Mutating a nanobody against a putative pyridoxamine 5'-phosphate oxidase domain

The target is a gammaproteobacterial protein containing a putative pyridoxamine 5'-phosphate oxidase domain.

Target sequence: MSEMLSIDRLRAESARFGTSPYLLTQGNDGRPHAVAVSIEWQGDRILTRTGTRSVANADARPLLSLLWPPIEAGGYSLIVDGDGCVIGSGADARISVTPTRGVLHRPDTSAASAARGCGSDCIPLLS

Starting nanobody, numbered sequentially along the chain: EVQLVESGGGQVETGGSLRLSCQASGSISGIRFMAWFRQRPGKEREFVATIEIDSDSTTYGSSVKGRFTISRDNAKSTVYLQMNSLKPEDTAVYYCYADRLKDFSWGQGTQVTVSS

The predicted pose of the binder on its target:
């Protein structure tokens, strides 16, 4: 198999981490807004339903992130950046996130990492 | 690189059972988890089940939880998917997946057809 970044690899990792990440949006004041959500994949998009603040943020500022904490202590977090689009209205509103970048990330405190001036261990999944 | 070969697919009646196998070979050292995905006709590939290699911890997709069981045989580098109480909507090509953090592999897939 060719060594290519793909949405399928991101989907595989997302499945392993589960369906309850945090959705990160940005309000008018520039402060990140973070809420726990439930997600589902629909094709190559990630759908989630959330409160009115996150919906308003996504509508105004569509660049979003999803964050899954490590499954176990010391493990990687899964971070997905994407473009949000609000679908529907009122209580039925959902945010559809089209992933544009995915990465596994953890702090890297090894002596080798410190010597290179790098404080993290990052594995790209989609870019 | 890891090579994955699925087997055990076939045709079965609604309510029946089927057991899929996926054998990993090649550079199998360092596999973190193996998984099953499926692609139903006209649909995108979807998650079915995972198993962590070190801990045997498992997770399942909501549509198969309680009906499917993922397991493995440590001695043979083989992962299984036991599928019980099969429904027509379980008709799909089932794919095995293995992840070693820095790379990953998919199998070629095996067809499962559930007739009414």
């Amino acid at each position: 198999m060719s060594e290519m970044l793909s949405i399928d690899r991101l989907r595989a990792e997302s499945a392993r981490f589960g369906t309850s990440p945090y959705l990160l949006t940005q309000g008018n004041d520039g402060r990140p807004h973070a809420v726990a959500v439930s997600i589902e994949w629909q094709g190559d998009r990630i759908l989630t339903r959330t409160g009115t603040r996150s919906v308003a943020n996504a509508d105004a500022r569509p660049l979003l992130s999803l964050l899954w904490p490590p499954i176990e202590a010391g493990g990687y977090s899964l971070i997905v950046d994407g473009d949000g689009c609000v679908i529907g209205s009122g209580a039925d509103a959902r945010i559809s996130v089209t992933p544009t970048r995915g990465v596994l990330h953890r702090p890297d405190t090894s002596a080798a990492s410190a010597a290179r001036g790098c404080g993290s261990d990052c594995i790209p999944l989609l870019s | 690189e890891v090579q994955l070969v699925e087997s055990g697919g076939g045709q079965v009646e609604t309510g029946g059972s089927l057991r899929l196998s996926c054998q990993a070979s090649g550079s199998i050292s360092g596999i973190r988890f193996m998984a099953w995905f499926r692609q139903r006709p006209g649909k995108e590939r979807e998650f079915v089940a995972t198993i962590e290699i070190d801990s045997d911890s498992t997770t399942y997709g909501s549509s198969v939880k309680g009906r499917f069981t993922i397991s493995r045989d440590n001695a043979k580098s083989t992962v299984y998917l036991q599928m019980n109480s099969l429904k027509p909507e379980d008709t799909a090509v089932y794919y095995c997946y293995a992840d070693r953090l820095k790379d990953f592999s998919w199998g070629q897939g095996t067809q499962v057809t559930v007739s009414s």

All structures and changes in binding described here are computed rather than measured, and reflect how a prediction rates each variant's interface.

1. The first design, p.Phe33Trp/p.Leu101Glu/p.Lys102Glu/p.Ser105Ile, is expected to leave affinity essentially unchanged. In CDR1, Trp33 keeps the phenylalanine's packing against Glu13 and Arg16 of a target helix, and adds contact with Ala12 and a hydrogen bond to Glu13. In CDR3, Glu101 preserves the backbone hydrogen bond to target Arg9 and the packing on Ile123. It loses target Tyr76 and gains a salt bridge to Arg116, but sits near the similarly charged Asp121. Binder residue 102 only grazes the target before and after, and 105 makes no lasting contact. Gains and losses may cancel, and the starting nanobody remains the parent, the best design so far.

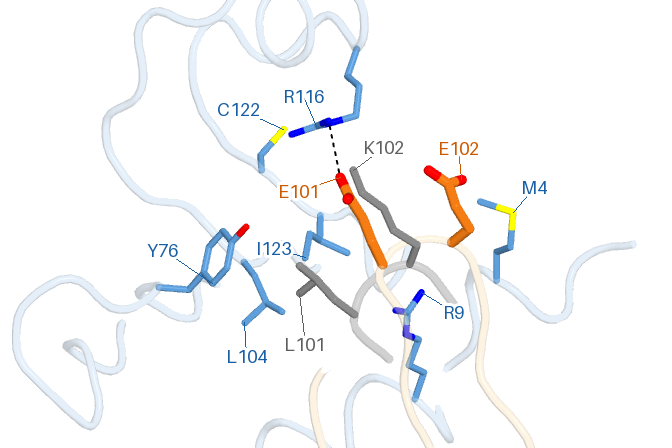
Mutations p.Leu101Glu/p.Lys102Glu near target Arg9, Arg116 and Ile123, with old side chains in gray, new ones in orange and target residues in blue. Here and below, any dashes link polar atoms that lie close in one sampled model; a bond that most other predictions lack is treated as absent in the text.

2. For p.Tyr97Lys/p.Asp103Glu/p.Phe104Tyr/p.Ser105Ile, all in CDR3, the predicted effect is strongly negative. No reliable binding geometry emerges, so only the parent's contacts can guide interpretation. There, Tyr97 rests on target Ala12 and Phe104 on target Arg9, while residues 103 and 105 contribute little contact. Lys97 would put a positive charge against a small nonpolar side chain, which is a plausible cause, although no mutation is tested alone.

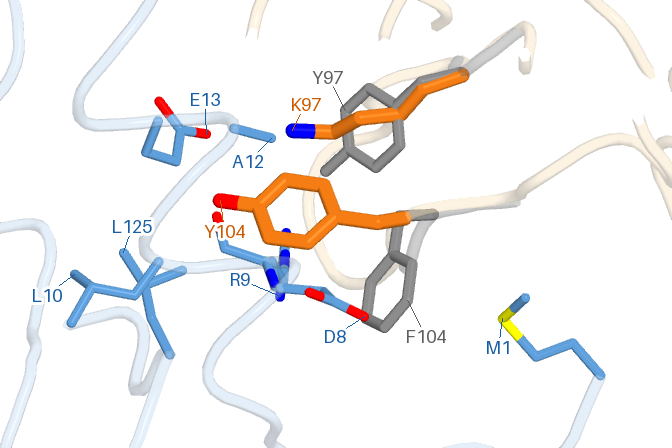
Mutations p.Phe104Tyr/p.Tyr97Lys, overlaid on the parent's pose, near target Asp8, Arg9 and Ala12.

3. The combination p.Glu52Leu/p.Asp99Lys/p.Phe104Glu is expected to reduce affinity sharply, and the nanobody cannot be placed with confidence. The parent pairs an acid with each of two target arginines: Glu52 in CDR2 with Arg16, and Asp99 in CDR3 with Arg9. Leucine cannot form the first salt bridge, and lysine would turn the second into a repulsion. Glu104 also removes the ring that lay against target Arg9, and its charge evidently does not make up for the other changes.

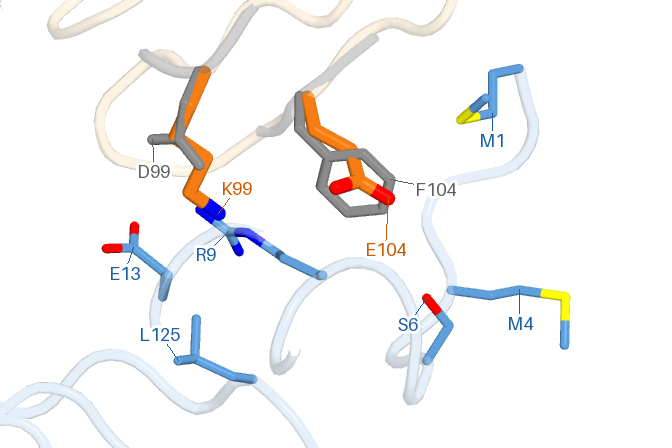
Mutations p.Asp99Lys/p.Phe104Glu, superimposed on the parent's pose, near target Met4, Arg9 and Glu13.

4. With p.Phe33Tyr/p.Leu101Phe/p.Asp103Asn/p.Ser105Asn, the predicted effect is negative. Tyr33 retains its packing and adds a hydrogen bond to target Glu13, Asn103 settles against target Met4, and Asn105 makes no stable contact. Phe101 keeps its contacts with target Arg9 and Ile123 but loses Tyr76. The nanobody also shifts, gaining packing on target Arg16 and Ile123 while its framework gives up contact with target Arg11 and Gly43. The rigid ring may fit position 101 less well than leucine, but the loss cannot be assigned to it alone.

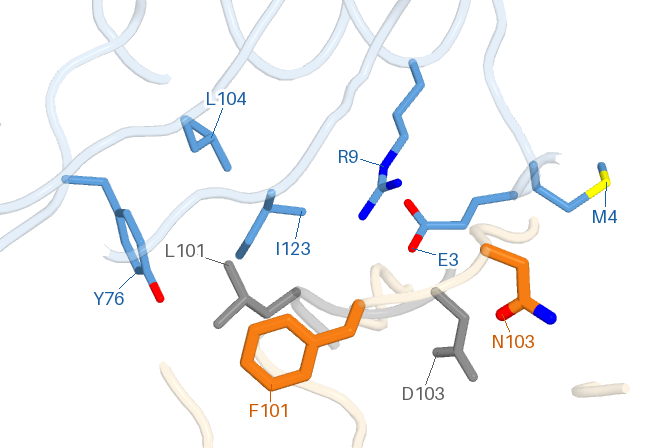
Mutations p.Leu101Phe/p.Asp103Asn beside target Met4, Arg9, Tyr76 and Ile123.

5. Introducing p.Arg32Tyr/p.Leu101Phe/p.Phe104Leu/p.Ser105Glu is expected to reduce affinity greatly and leaves no dependable model of the complex. In the parent, Arg32 of CDR1 forms a salt bridge with target Glu13, despite lying near the positive Arg9 and Arg16 on the same helix. Tyrosine removes that crowding of like charges but also the bridge. Since a defined complex survives with Phe101 in design 4, suspicion falls on Tyr32, the loss of the ring at 104, or the new charge at 105.

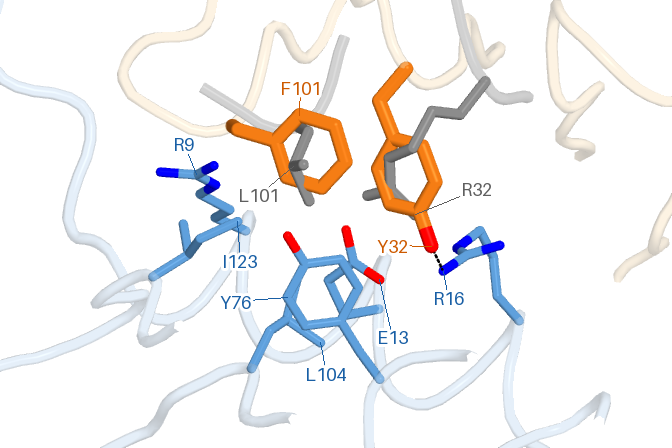
Mutations p.Leu101Phe/p.Arg32Tyr with target Arg9, Glu13, Arg16, Tyr76 and Ile123.

6. The design p.Arg32Tyr/p.Phe33Gln/p.Leu101Ile has a strongly negative predicted effect. Its orientation on the target is uncertain. The salt bridge from binder position 32 is again removed, and a polar amide replaces the ring that covered target Glu13 and Arg16. Isoleucine stays hydrophobic but branches closer to the backbone than leucine, which could alter its fit against target Tyr76 and Ile123. Tyr32 is the mutation shared with design 5.

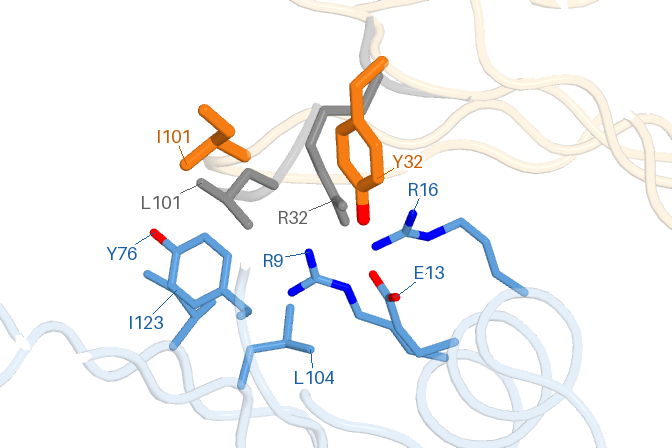
Mutations p.Arg32Tyr/p.Leu101Ile, placed on the parent's pose, near target Glu13, Arg16 and Ile123.

7. Together, p.Glu52Gln/p.Tyr97Trp/p.Asp99Tyr/p.Leu101Glu are expected to reduce affinity severely. No convincing complex is predicted. Gln52 and Tyr99 can still form hydrogen bonds, but neither carries the charge that paired with target Arg16 or Arg9, and Trp97 brings a larger ring to target Ala12. Glu101 is accommodated in design 1, so the other three mutations are the likelier causes.

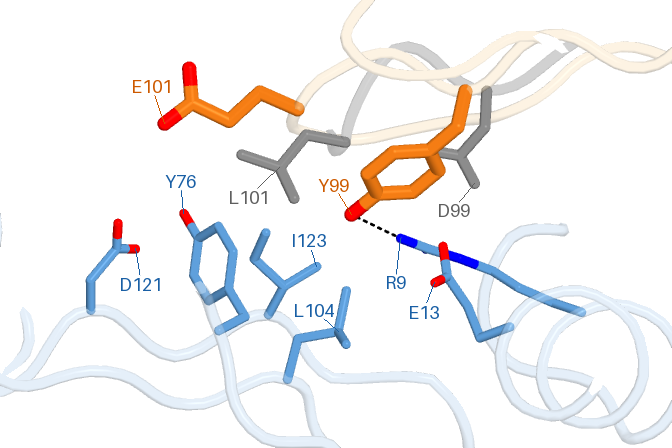
Mutations p.Asp99Tyr/p.Leu101Glu near target Arg9, Glu13, Asp121 and Ile123.

8. The mutations p.Phe33Ile/p.Thr50Ile/p.Phe104Met are expected to reduce affinity. Ile33 only brushes target Glu13 and Arg16, where phenylalanine packed against both. In CDR2, position 50 trades a marginal contact with target Arg16 for packing on Ala12, and Met104 continues to lie against target Arg9. The weakened contact at 33 is the clearest local loss, suggesting that a broad ring covers these long target side chains better than a compact aliphatic group.

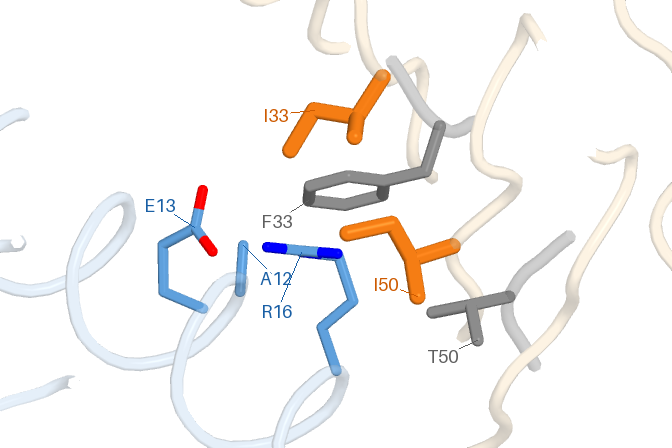
Mutations p.Phe33Ile/p.Thr50Ile facing target Ala12, Glu13 and Arg16.

9. For p.Arg32Lys/p.Tyr97His/p.Asp99Asn/p.Leu101Ile, the predicted effect is markedly negative, with no trustworthy placement of the nanobody. Each mutation looks fairly conservative, yet Asn99 lacks the charge for the bridge to target Arg9, and His97 offers target Ala12 a smaller, more polar ring. Lys32 stays positive but has less reach and fewer hydrogen-bond donors than arginine for engaging target Glu13. Any of these, or the altered branching at 101, may contribute.

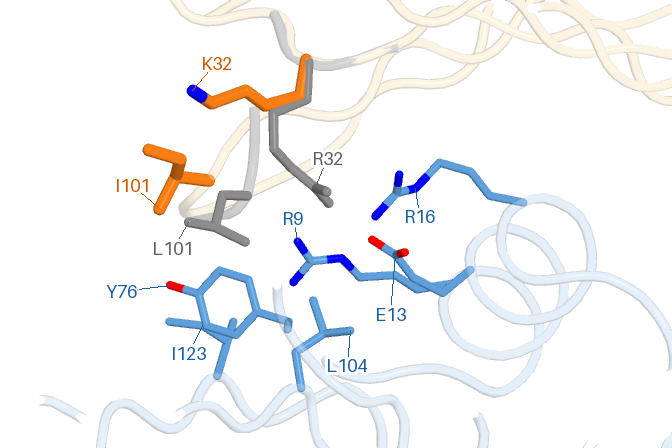
Mutations p.Leu101Ile/p.Arg32Lys, overlaid on the parent's pose, with target Arg9, Glu13, Tyr76 and Ile123.

10. The set p.Phe33Leu/p.Thr50Ile/p.Asp99Ala/p.Asp103Asn is expected to reduce affinity substantially, and its binding mode is unresolved. Ile50 and Asn103 each appear in an earlier design that still forms a defined complex. That points toward Leu33, which removes the ring over target Glu13 and Arg16, or Ala99, which abolishes the bridge to target Arg9. The parent is still the starting nanobody.

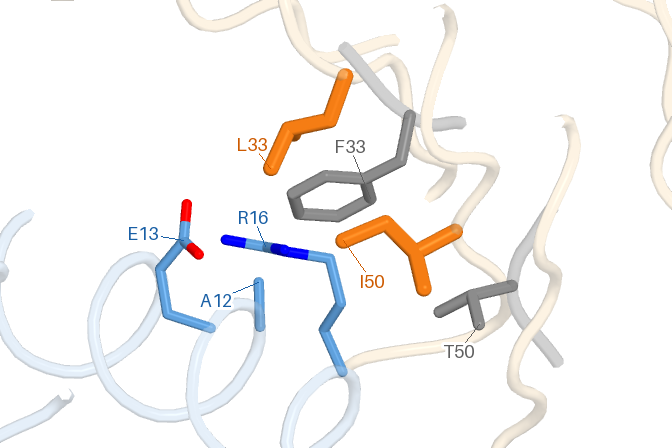
Mutations p.Phe33Leu/p.Thr50Ile near target Ala12, Glu13 and Arg16.

11. With p.Ser57Arg/p.Phe104Tyr/p.Ser105Pro, the predicted effect is positive. Ser57 in CDR2 has no lasting contact, whereas the much longer arginine hydrogen-bonds to the backbone of target Arg16 and packs on Ile71 in a target loop. Tyr104 keeps its hold on target Arg9 and adds Leu5, which makes it a less likely cause of the loss in design 2. Residue 105 still does not engage the target. The gain probably comes from extending the interface while keeping its salt bridges, and this design becomes the parent.

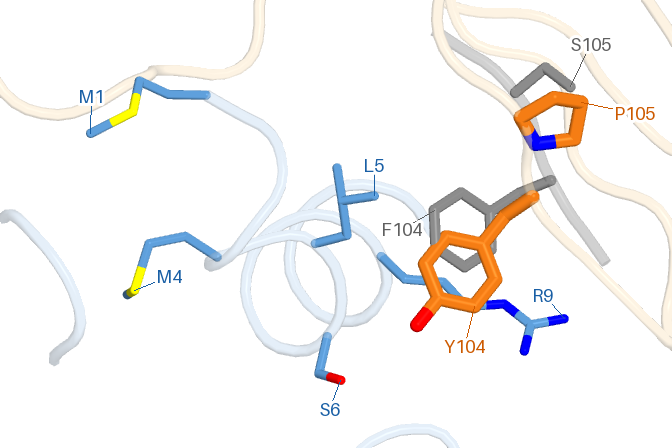
Mutations p.Phe104Tyr/p.Ser105Pro near target Met4, Leu5 and Arg9.

12. Adding p.Glu52Asp/p.Lys102Arg/p.Asp103Ser/p.Tyr104Val is expected to enhance affinity. The shorter Asp52 gives up packing on target Arg16 but retains the salt bridge. Arg102, replacing a lysine with no stable contact in this parent, forms a salt bridge with Asp121 and packs on Ile123 in a target strand. Val104 exchanges target Leu5 for Glu3 and Met4 while still meeting Arg9, so a ring is not required here. Ser103 just grazes target Met4, and framework Phe47 gains contact with target Ala12. The new charge pair is an attractive explanation, though it is not isolated, and all four mutations are carried forward.

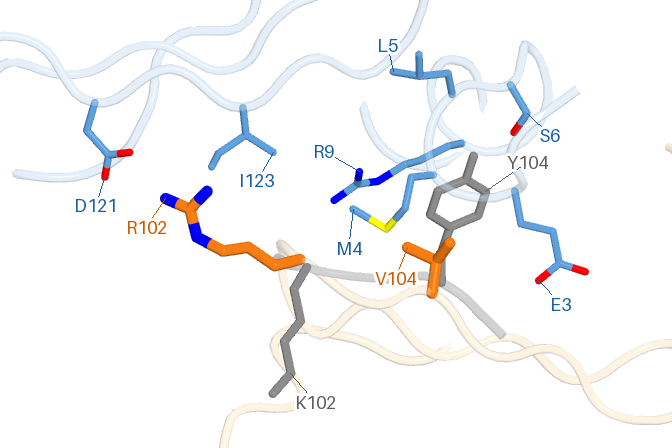
Mutations p.Tyr104Val/p.Lys102Arg with target Glu3, Met4, Arg9, Asp121 and Ile123.

13. The design p.Arg32Ser/p.Phe33Arg/p.Arg57Lys/p.Tyr97Phe is expected to reduce affinity greatly. The prediction does not settle on a credible complex. Serine cannot maintain the bridge to target Glu13, and moving the arginine to binder position 33 sacrifices the ring while putting a positive charge beside target Arg16. Lys57 may not reproduce the hydrogen bond to the target backbone, and Phe97 removes the hydroxyl from a tyrosine that now packs on target Arg9. The parent remains design 12.

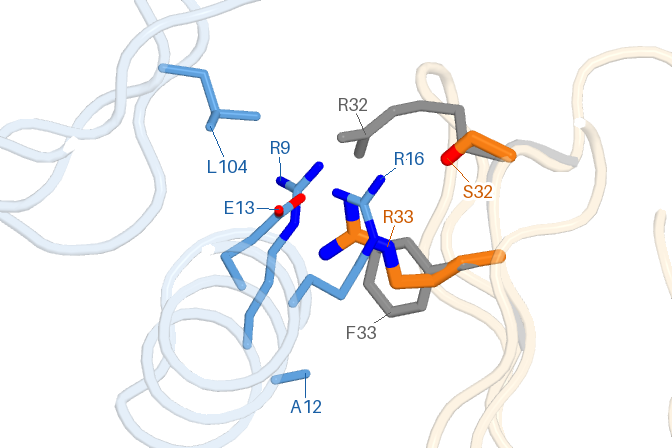
Mutations p.Phe33Arg/p.Arg32Ser, superimposed on the parent's pose, near target Arg9, Glu13 and Arg16.

14. The combination p.Phe33Tyr/p.Ile53Val/p.Asp54Ser/p.Pro105Ser has a positive predicted effect. Tyr33 packs on target Ala12, Glu13 and Arg16 just as phenylalanine does, and neither the CDR2 residues 53 and 54 nor the restored Ser105 makes steady contact. The contacts therefore do not explain the gain, which might arise from loop conformation. Tyr33 also occurs in design 4, so it is no guarantee of improvement. This design becomes the parent.

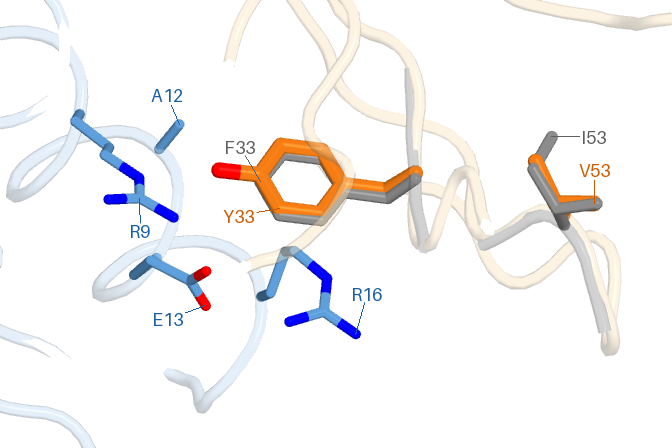
Mutations p.Phe33Tyr/p.Ile53Val, shown with target Ala12, Glu13 and Arg16.

15. For p.Arg32Lys/p.Thr50Pro/p.Leu101Val/p.Ser103Gly, the predicted effect is strongly negative, and no well-supported complex is obtained. Lysine again replaces the arginine paired with target Glu13. Proline may distort the backbone where Thr50 packs on target Ala12 and Arg16, and the shorter Val101 may not reach target Tyr76 and Ile123. Gly103 removes only a faint contact with target Met4 but could loosen CDR3. These mutations are not retained.

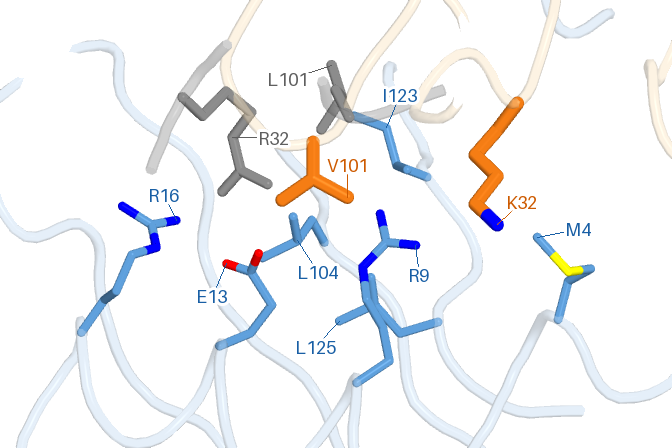
Mutations p.Leu101Val/p.Arg32Lys near target Arg9, Glu13 and Ile123.

Design 14 is the best overall and is expected to bind much more strongly than the starting nanobody, with a confidently predicted interface. It carries p.Phe33Tyr/p.Glu52Asp/p.Ile53Val/p.Asp54Ser/p.Ser57Arg/p.Lys102Arg/p.Asp103Ser/p.Phe104Val.

Final sequence: EVQLVESGGGQVETGGSLRLSCQASGSISGIRYMAWFRQRPGKEREFVATIDVSSDRTTYGSSVKGRFTISRDNAKSTVYLQMNSLKPEDTAVYYCYADRLRSVSWGQGTQVTVSS

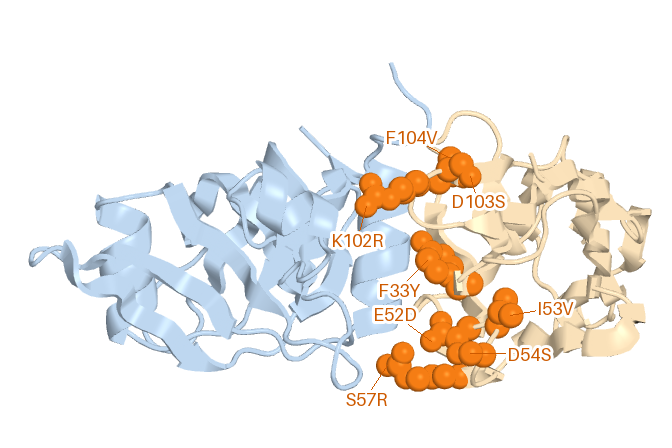
The whole final complex, with the target in pale blue, the nanobody in pale orange and side chains that differ from the start as orange spheres.

The predictions favor a binder that matches the charges along the target helix from Asp8 to Arg16. Binder Asp99 pairs with target Arg9, Arg32 with target Glu13, an aspartate or glutamate at 52 with target Arg16, and framework Arg45 with target Asp8. Around these pairs they favor an aromatic ring at binder position 33 and the retention of Tyr97, with Phe37, Phe47, Thr50, Thr59 and Trp106 packing along the helix, chiefly over the small target residues Ala12 and Ala15 and over Asp8.

At the edges, the favored binder keeps Leu101 against target Tyr76 and Ile123, with its backbone bonded to Arg9. It uses long arginines at 57 and 102 to reach the backbone of target Arg16 and the side chain of target Asp121, and an uncharged packing residue at 104, such as valine or tyrosine, against target Arg9 and the amino-terminal segment.

The predictions argue against removing the ring at binder position 33, neutralizing the acid at 52, or replacing Arg32, Tyr97 or Asp99. Every design that changes one of these last three has a strongly negative predicted effect, even with a similar side chain, although their individual contributions remain inferences because the mutations always come in groups.